Client: The target is an MmcQ/YjbR family DNA-binding protein from Pseudomonadota: MNLKRYNQYCRSKHASTYVNQWGGSDVWKIGGKVFALARVDKNDILGISFKTSEANFYFLREKDNYRPAPYLASRGMLWIQYYDSTLKHSLATDSDPIIDEELAYYLDESYRLVSLNLTKKLQRELGLI

The starting antibody Fv, numbered sequentially along its heavy (HC) and light (LC) chains, is: VH: QVQLPESGPRLVKPSETLSLTCSVSGESISSSNSYYTWIRQHPGKGLEWIGNIIRNVYSLYSPSLKTRLTISIDTSKNQFYLRLNSATAADTAVYYCARVTRFEDEESPFYSAMDVWGQGTTVTVSS VL: DIVMTQSPLSLPVTPGEPASISCRSSQSLLEFPFKNDLDWYLQKPGQSPQLLIYLASKRFSGVPDRFSGSGSGTYFTLKISRVEAEDVGVYYCMQAGEDSYTFGQGTKVEIK

The predicted pose of the binder on its target:
């Protein structure tokens, strides 16, 4: 997964909106609430963070290339970050289809979980229900 | 109104386990907008963070206490707990539990602060 | 861990006068995503701590407007425009880092 594909995928989500925020992060929202953010850190490593269920948090927190999202999980948010410390973002030109499909699943889940927390009125206005 | 009374033995012998309970009233401990923390204050000293518990899936402990510390939660009783093994006189303090709540923010869901505190319970570790 | 250093540690005041307390962090609090995520707490004599200011400058509900917070990065200030007798106690700044929470050592405000 690279930053271009991350942004393309998040853009494809119905009614999603984009902002560059929080020190140059690519932030994606549904109904004004964040469901994904991505940032290239000072070591040129891409991190993609997303909301999870409790079950997926428990599973992902110890999975290779996943971790409790920095700064978010310690503040009580059930968010996970995907990262690959062996792959510099500036050198990454292609995607791994297996990783891309896996991340798409978790990005979809984050989008769904955040959407469910919107008011019913807003969900209807956005065409989510 | 949310309240966080602390309870447990006020006297603990050295080498025994210091055990405290925080009872949460006025809201569900499973609230997605809040998590819970323990803070202590030694006699005549400042506040020291002990650790956080987020639901039953993530905990974060002070590095200085980590090897002796367990914080746990029982959602059916709406309570969370502090266990500090191998107590010493240096663990004598007032112990507070507190709720950490996320404040509404259009730009970020990430701002939070300890908005509700328990009254504190004094624990003395002595022979 | 981030170290929070308060100054002064003791602050005798005369009622009606202004007071100012500083808090310095060993690292900048402009880290994404939590720019200036710094709180101020007051512990009045014999009481539990109470929240005054969050996010460096926002007053918590019910806090009098004589309290104000300011600052950015590594240097933060709590000001009381006109000290009242009920403002005595110990003031703490606190910051949440990536993996730990840190209080300053406290500033004891008392009437001269």
């Amino acid at each position: 997964m690279n930053l271009k594909r991350y942004n393309q995928y998040c853009r494809s989500k119905h009614a999603s909106t984009y902002v560059n925020q929080w020190g140059g992060s690519d932030v994606w929202k549904i109904g004004g609430k964040v469901f994904a953010l991505a940032r290239v850190d000072k070591n040129d490593i891409l991190g993609i963070s997303f909301k999870t269920s409790e079950a997926n948090f428990y599973f992902l927190r110890e999975k290779d290339n996943y971790r409790p999202a920095p700064y978010l999980a310690s503040r009580g948010m059930l968010w996970i970050q995907y990262y690959d410390s062996t792959l510099k973002h500036s050198l990454a030109t292609d995607s791994d289809p297996i990783i891309d499909e896996e991340l798409a699943y978790y990005l979809d889940e984050s989008y769904r979980l955040v959407s469910l927390n919107l008011t019913k009125k807003l969900q209807r206005e956005l065409g989510l229900i | 109104q949310v309240q966080l009374p602390e309870s447990g033995p006020r006297l603990v012998k050295p080498s025994e386990t210091l055990s405290l309970t925080c009872s949460v009233s006025g809201e569900s401990i499973s609230s997605s907008n809040s998590y819970y923390t323990w803070i202590r204050q030694h006699p005549g000293k400042g506040l020291e963070w002990i650790g956080n518990i987020i639901r039953n899936v993530y905990s974060l402990y002070s590095p200085s206490l980590k090897t002796r510390l367990t914080i746990s939660i029982d959602t059916s009783k709406n309570q969370f707990y502090l266990r500090l093994n191998s107590a010493t006189a240096a663990d004598t303090a007032v112990y507070y539990c507190a709720r950490v709540t996320r404040f509404e923010d259009e730009e970020s869901p990430f701002y939070s602060a300890m908005d509700v505190w328990g009254q504190g319970t004094t624990v003395t570790v002595s022979s | 861990d981030i170290v929070m250093t308060q100054s002064p540690l003791s602050l005798p005041v005369t009622p009606g006068e202004p007071a100012s307390i500083s808090c310095r962090s060993s690292q900048s609090l402009l880290e994404f995503p939590f720019k200036n995520d710094l709180d101020w707490y007051l512990q009045k004599p014999g009481q539990s701590p109470q929240l005054l200011i969050y996010l460096a400058s926002k007053r918590f509900s019910g806090v009098p407007d004589r309290f104000s917070g300011s600052g950015s990065g590594t240097y933060f200030t709590l000001k009381i425009s006109r000290v009242e007798a009920e403002d005595v106690g110990v003031y703490y700044c606190m910051q949440a880092g990536e993996d730990s929470y840190t209080f300053g050592q406290g500033t004891k405000v008392e009437i001269k």

Consultant: All structures and binding changes here are computed predictions, not laboratory measurements.

Client: The first trial is LC L30P/P33L. Leu30 has no steady target contact, and Pro33 rests against target Tyr71. What happens?

Consultant: Predicted binding is improved, and this becomes the baseline. Both new residues touch target Tyr71, so more nonpolar packing around that ring may explain the gain, though neither mutation can be credited alone.

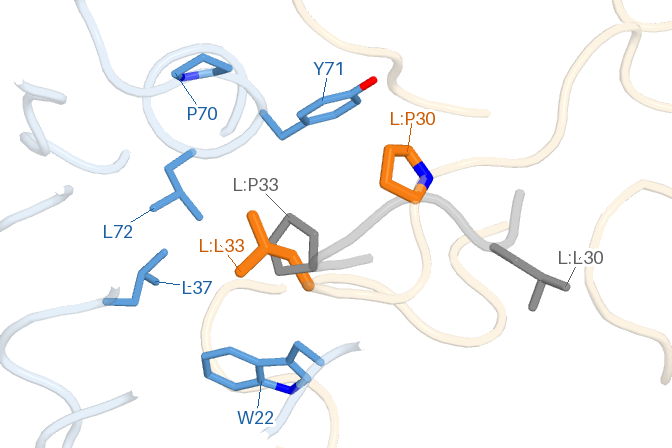
LC L30P/P33L near target Trp22, Tyr71 and Leu72, with old side chains gray, new ones orange and target residues blue. Throughout, dashed lines are the polar contacts of just the one model drawn; the text counts only contacts that most of the models share.

Client: What about HC I54V/LC Y101L? HC Ile54 touches target Gly76, while LC Tyr101 hydrogen-bonds to the backbone of target Ser74.

Consultant: Computed binding goes down, so the baseline stays. HC Val54 keeps target Gly76 and adds Leu78, but LC Leu101 makes no lasting contact. Losing the tyrosine's hydrogen bond is a plausible cause.

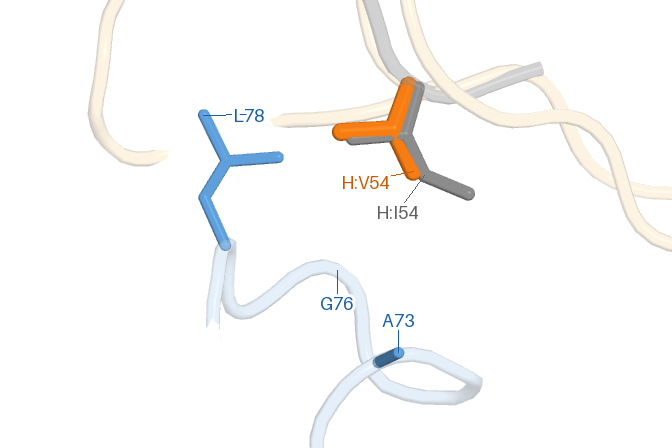
HC I54V beside target Ala73, Gly76 and Leu78.

Client: In HC Y35F/LC F32R, HC Tyr35 starts against target Arg75 and Gly76, and LC Phe32 against target Trp22, Arg39 and Tyr71. The result?

Consultant: Predicted affinity is higher, and both mutations are kept. HC Phe35 retains its neighbors, while LC Arg32 touches target Tyr71 and bonds to it through its own backbone. New hydrogen bonds also link HC Asn52, LC Gln27 and LC Pro30 to target Ser74, Tyr71 and Arg39, respectively, suggesting that the loops settle more favorably.

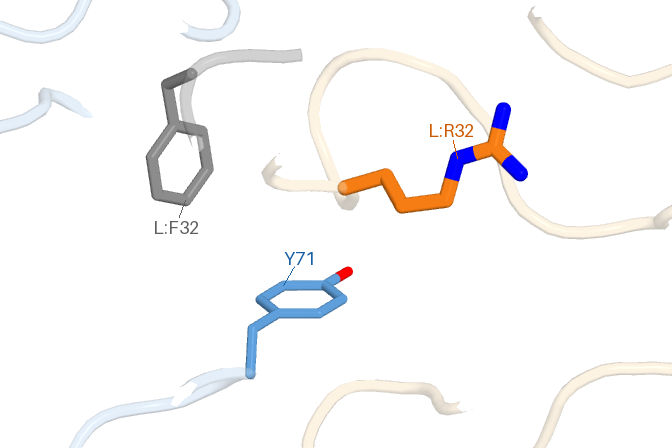
LC F32R at target Tyr71, with the old binder laid onto the new pose.

Client: How does HC F35I/E104R fare? Phe35 lies against target Arg75 and Gly76, and Glu104 forms a salt bridge with target Lys33.

Consultant: The pair is predicted to be harmful and is dropped. HC Ile35 touches the same residues, but HC Arg104 loses the bridge. A positive charge probably suits the neighborhood of that lysine poorly.

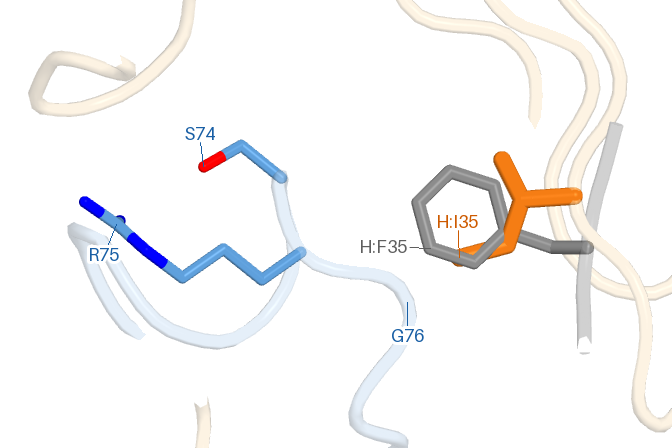
HC F35I with target Ser74, Arg75 and Gly76.

Client: And LC L29Y/E98K? Leu29 has no stable contact. Glu98 touches target Pro70 and Tyr71, and its backbone bonds to target Tyr71 and Ser74.

Consultant: Computed binding goes up, giving a new baseline. LC Tyr29 hydrogen-bonds to the backbone of target Gly23, LC Lys98 keeps all but the Ser74 bond, and HC Tyr111 and Ser112 now engage target Arg75. Tyrosine's reach and hydroxyl may help, although its effect isn't isolated.

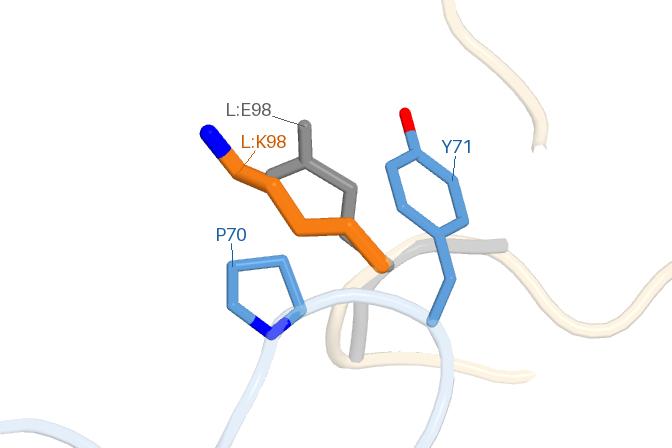
LC E98K against target Pro70 and Tyr71.

Client: Next is HC Y58S/E104K. Tyr58 sits against target Phe57, Pro68 and Ala73, and Glu104 pairs with target Lys33.

Consultant: This is expected to be a weaker binder, so it is set aside. HC Ser58 reaches only target Phe57, and HC Lys104 cannot pair with another lysine. Either the lost packing or the lost bridge could be responsible.

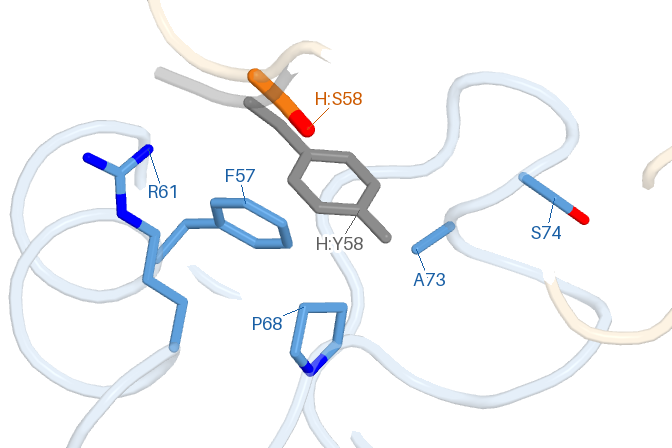
HC Y58S near target Phe57, Pro68 and Ala73.

Client: What of HC F103L/E106D, where neither original residue steadily contacts the target?

Consultant: Predicted binding is essentially unchanged, and the baseline stands. The replacements make no steady contact either, which probably explains the tolerance.

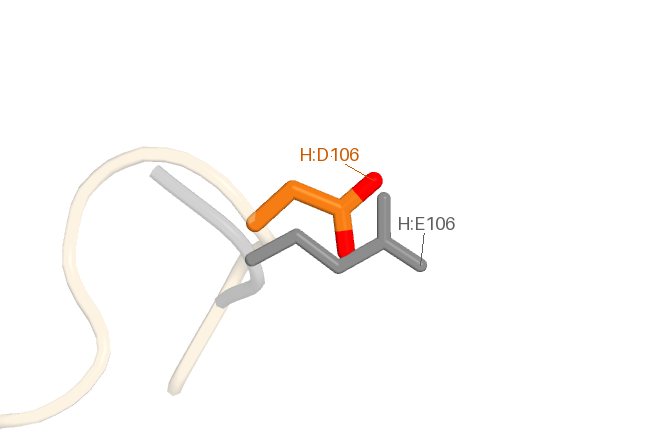
HC E106D, with no target residue close enough to draw.

Client: Consider HC Y58K/LC Q27F. HC Tyr58 covers target Phe57, Pro68 and Ala73, while LC Gln27 touches and hydrogen-bonds to target Tyr71.

Consultant: Predicted affinity is lower, and neither is kept. HC Lys58 loses target Ala73, and LC Phe27 still touches target Tyr71 but lacks the hydrogen bond. A flexible lysine may replace a flat ring poorly, and the missing bond may add to the cost.

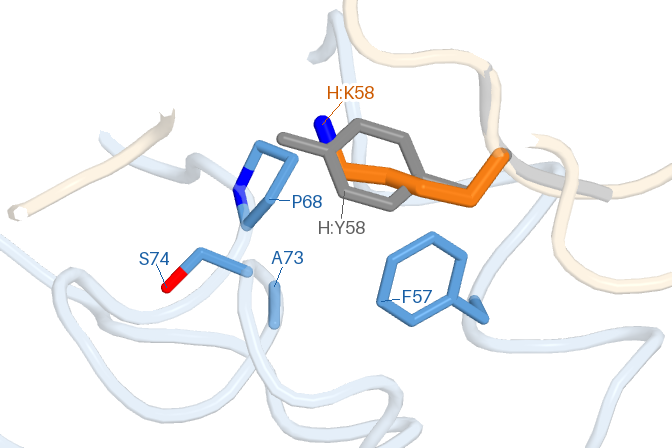
HC Y58K beside target Phe57, Pro68 and Ala73.

Client: How about LC G97L/D99G? The backbone of Gly97 bonds to target Ser74, which Asp99 only grazes.

Consultant: Predicted binding is reduced, so the baseline holds. LC Leu97 keeps the bond and LC Gly99 has no steady contact. These small contact changes don't explain the decline.

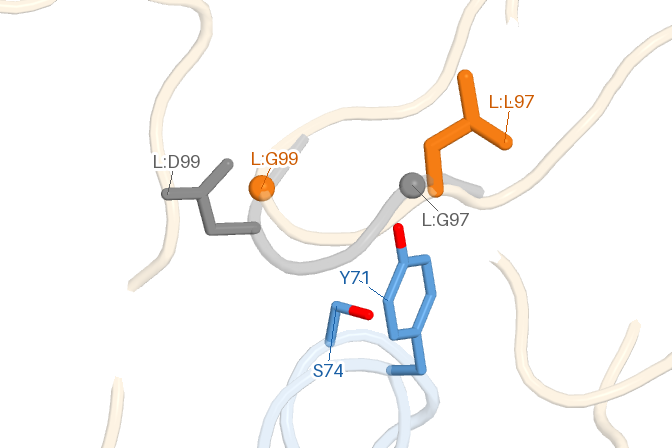
LC G97L/D99G near target Tyr71 and Ser74.

Client: With LC D37Y/D99E, Asp37 begins in a salt bridge with target Arg75, and Asp99 just brushes target Ser74. What follows?

Consultant: Computed binding goes down, and the pair is discarded. LC Glu99 gains packing against target Pro70 and Tyr71, plus hydrogen bonds to Tyr71 and Ser74. However, LC Tyr37 merely touches target Arg75, and HC Tyr111 and Ser112 lose contacts with it. Removing that arginine's charge partner likely outweighs the additions.

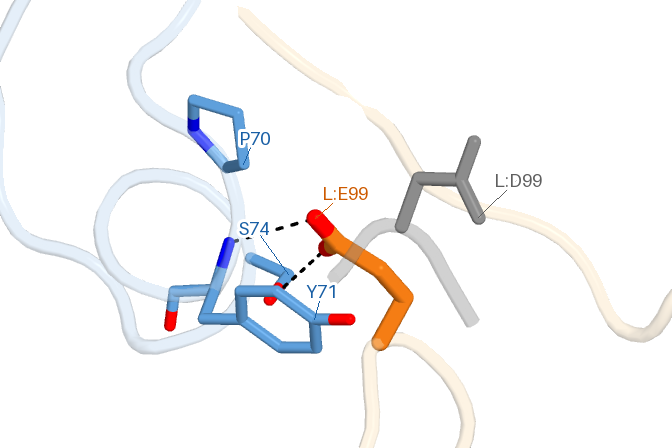
LC D99E with target Pro70, Tyr71 and Ser74.

Client: What does HC F35Y/Y58I do? Phe35 contacts target Arg75 and Gly76, and Tyr58 contacts target Phe57, Pro68 and Ala73.

Consultant: Predicted affinity is far lower, so both are dropped. The restored HC Tyr35 has the same neighbors, while HC Ile58 trades target Pro68 and Ala73 for Leu78. HC Leu60 also loses target Ser74. A branched side chain seems a poor substitute for the ring, though the reversion may contribute.

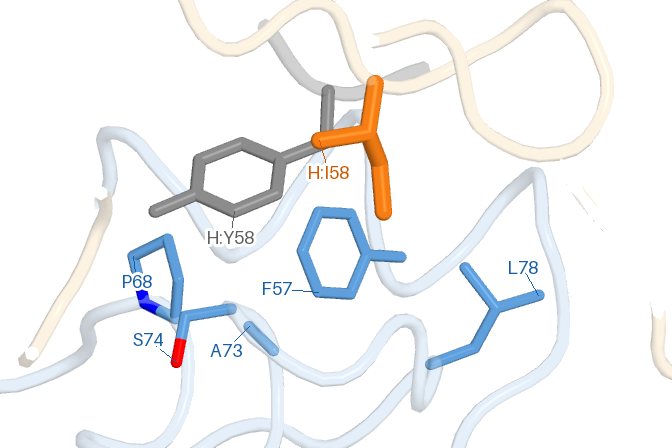
HC Y58I among target Phe57, Pro68, Ala73 and Leu78.

Client: And LC R32K/A96P? Arg32 leans on target Tyr71, and Ala96 on target Arg75.

Consultant: The pair is predicted to be harmless, but isn't adopted. Both contacts survive, and LC Pro96 adds a backbone bond to target Arg75 as HC Tyr111 and Ser112 lose contacts there. The gains and losses may cancel.

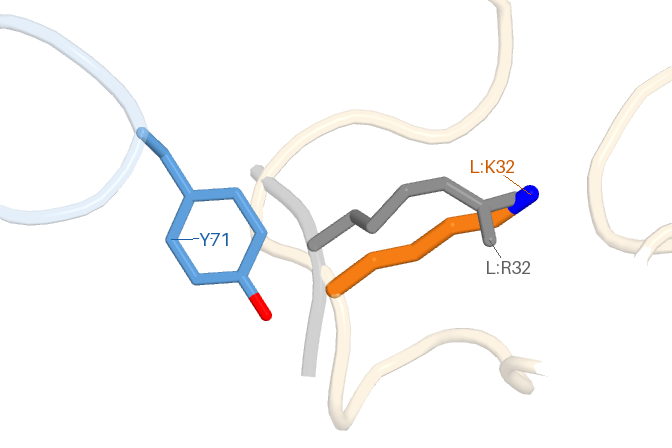
LC R32K next to target Tyr71.

Client: Take HC Y58S/LC A96S. HC Tyr58 meets target Phe57, Pro68 and Ala73, and LC Ala96 meets target Arg75.

Consultant: A weaker binder is expected, and the baseline is retained. LC Ser96 and HC Tyr111 gain hydrogen bonds to target Arg75, but HC Ser58 again loses target Pro68 and Ala73. The extra bonds apparently cannot make up for the ring.

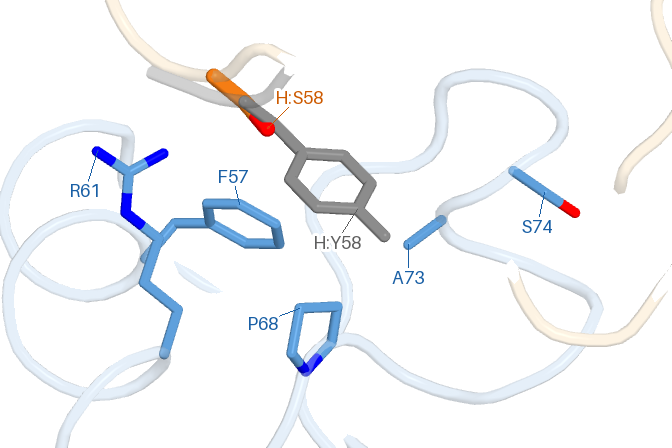
HC Y58S shown with target Phe57, Pro68 and Ala73.

Client: What happens with HC Y58G/R102I? Tyr58 has those same target neighbors, and Arg102 lies along target Met77.

Consultant: Predicted binding is sharply reduced, so neither carries forward. HC Ile102 still touches target Met77, whereas HC Gly58 only skims target Arg61. Stripping away the aromatic side chain is the likely cause, and glycine may also loosen the loop.

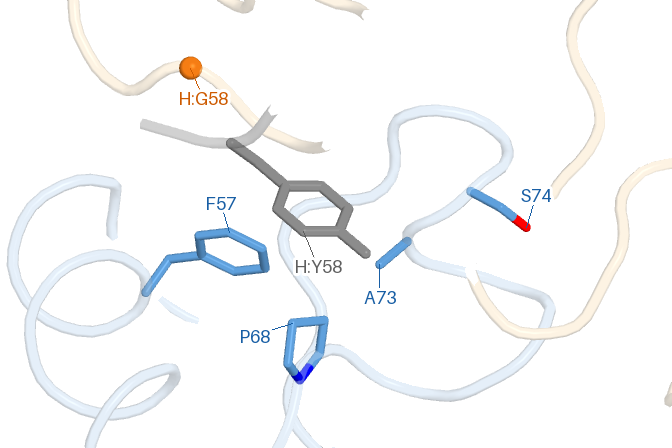
HC Y58G near target Phe57, Pro68 and Ala73.

Client: How about HC R102W/Y111W? Arg102 touches target Met77, and Tyr111 touches target Arg75.

Consultant: Computed binding stays about level, leaving the baseline in place. Both tryptophans preserve those contacts, and HC Trp102 adds target Gly76 and a bond to the backbone of target Arg75. Backbone bonds lost from HC Glu107 and Ser112 may offset this.

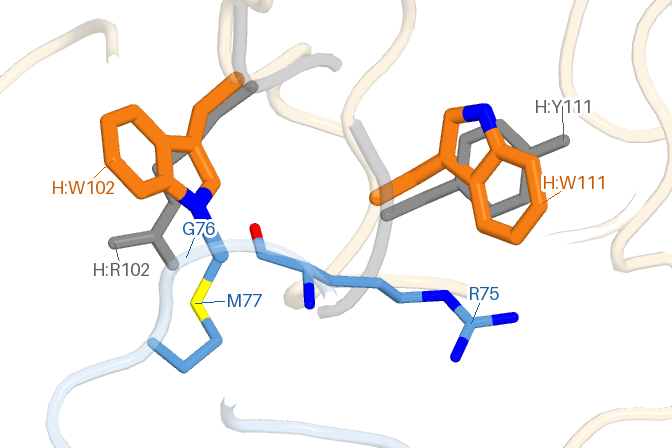
HC R102W/Y111W around target Arg75, Gly76 and Met77.

Client: Which design comes out best overall?

Consultant: The one carrying HC Y35F and LC L29Y/L30P/F32R/P33L/E98K. It is expected to be a far stronger binder than the start, and its interface is modelled with confidence: VH: QVQLPESGPRLVKPSETLSLTCSVSGESISSSNSFYTWIRQHPGKGLEWIGNIIRNVYSLYSPSLKTRLTISIDTSKNQFYLRLNSATAADTAVYYCARVTRFEDEESPFYSAMDVWGQGTTVTVSS VL: DIVMTQSPLSLPVTPGEPASISCRSSQSYPERLFKNDLDWYLQKPGQSPQLLIYLASKRFSGVPDRFSGSGSGTYFTLKISRVEAEDVGVYYCMQAGKDSYTFGQGTKVEIK

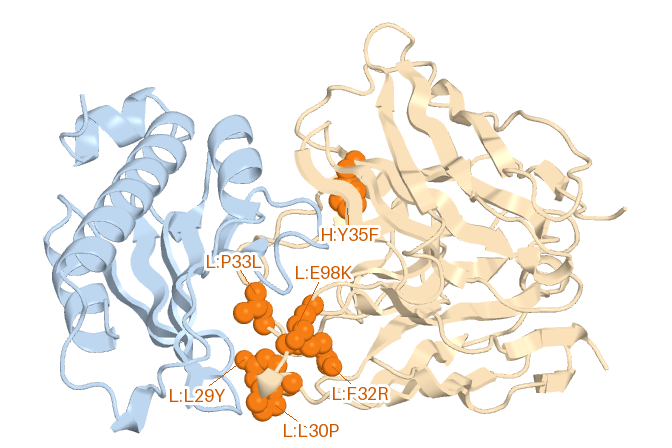
The final complex, with the target pale blue, the binder pale orange and side chains that differ from the start as orange spheres.

Client: So what does this target want from a binder?

Consultant: The predictions favor surrounding the target loop from Pro70 to Leu78. Target Arg75 takes a negative partner at LC Asp37, with aromatic packing from HC Phe35 and Tyr111. Target Ser74 takes hydrogen bonds from HC Asn52, LC Tyr101 and the backbone of LC Gly97. Target Tyr71 is held by polar LC Gln27 and the long side chains of LC Arg32 and Lys98.

Around that core, they favor the ring of HC Tyr58 across target Phe57, Pro68 and Ala73, and nonpolar HC Phe110 and LC Leu33 against target Trp22 and Leu72. Acidic HC Glu104 and LC Glu31 pair with target Lys33 and Lys42, and basic HC Arg55 with target Glu54.

They argue against replacing HC Tyr58 with a nonaromatic residue, reversing the charge of HC Glu104, or giving up the polar contacts of LC Asp37 and Tyr101, although each such change comes with a second mutation. Extra contacts elsewhere do not rescue predicted binding when these are lost.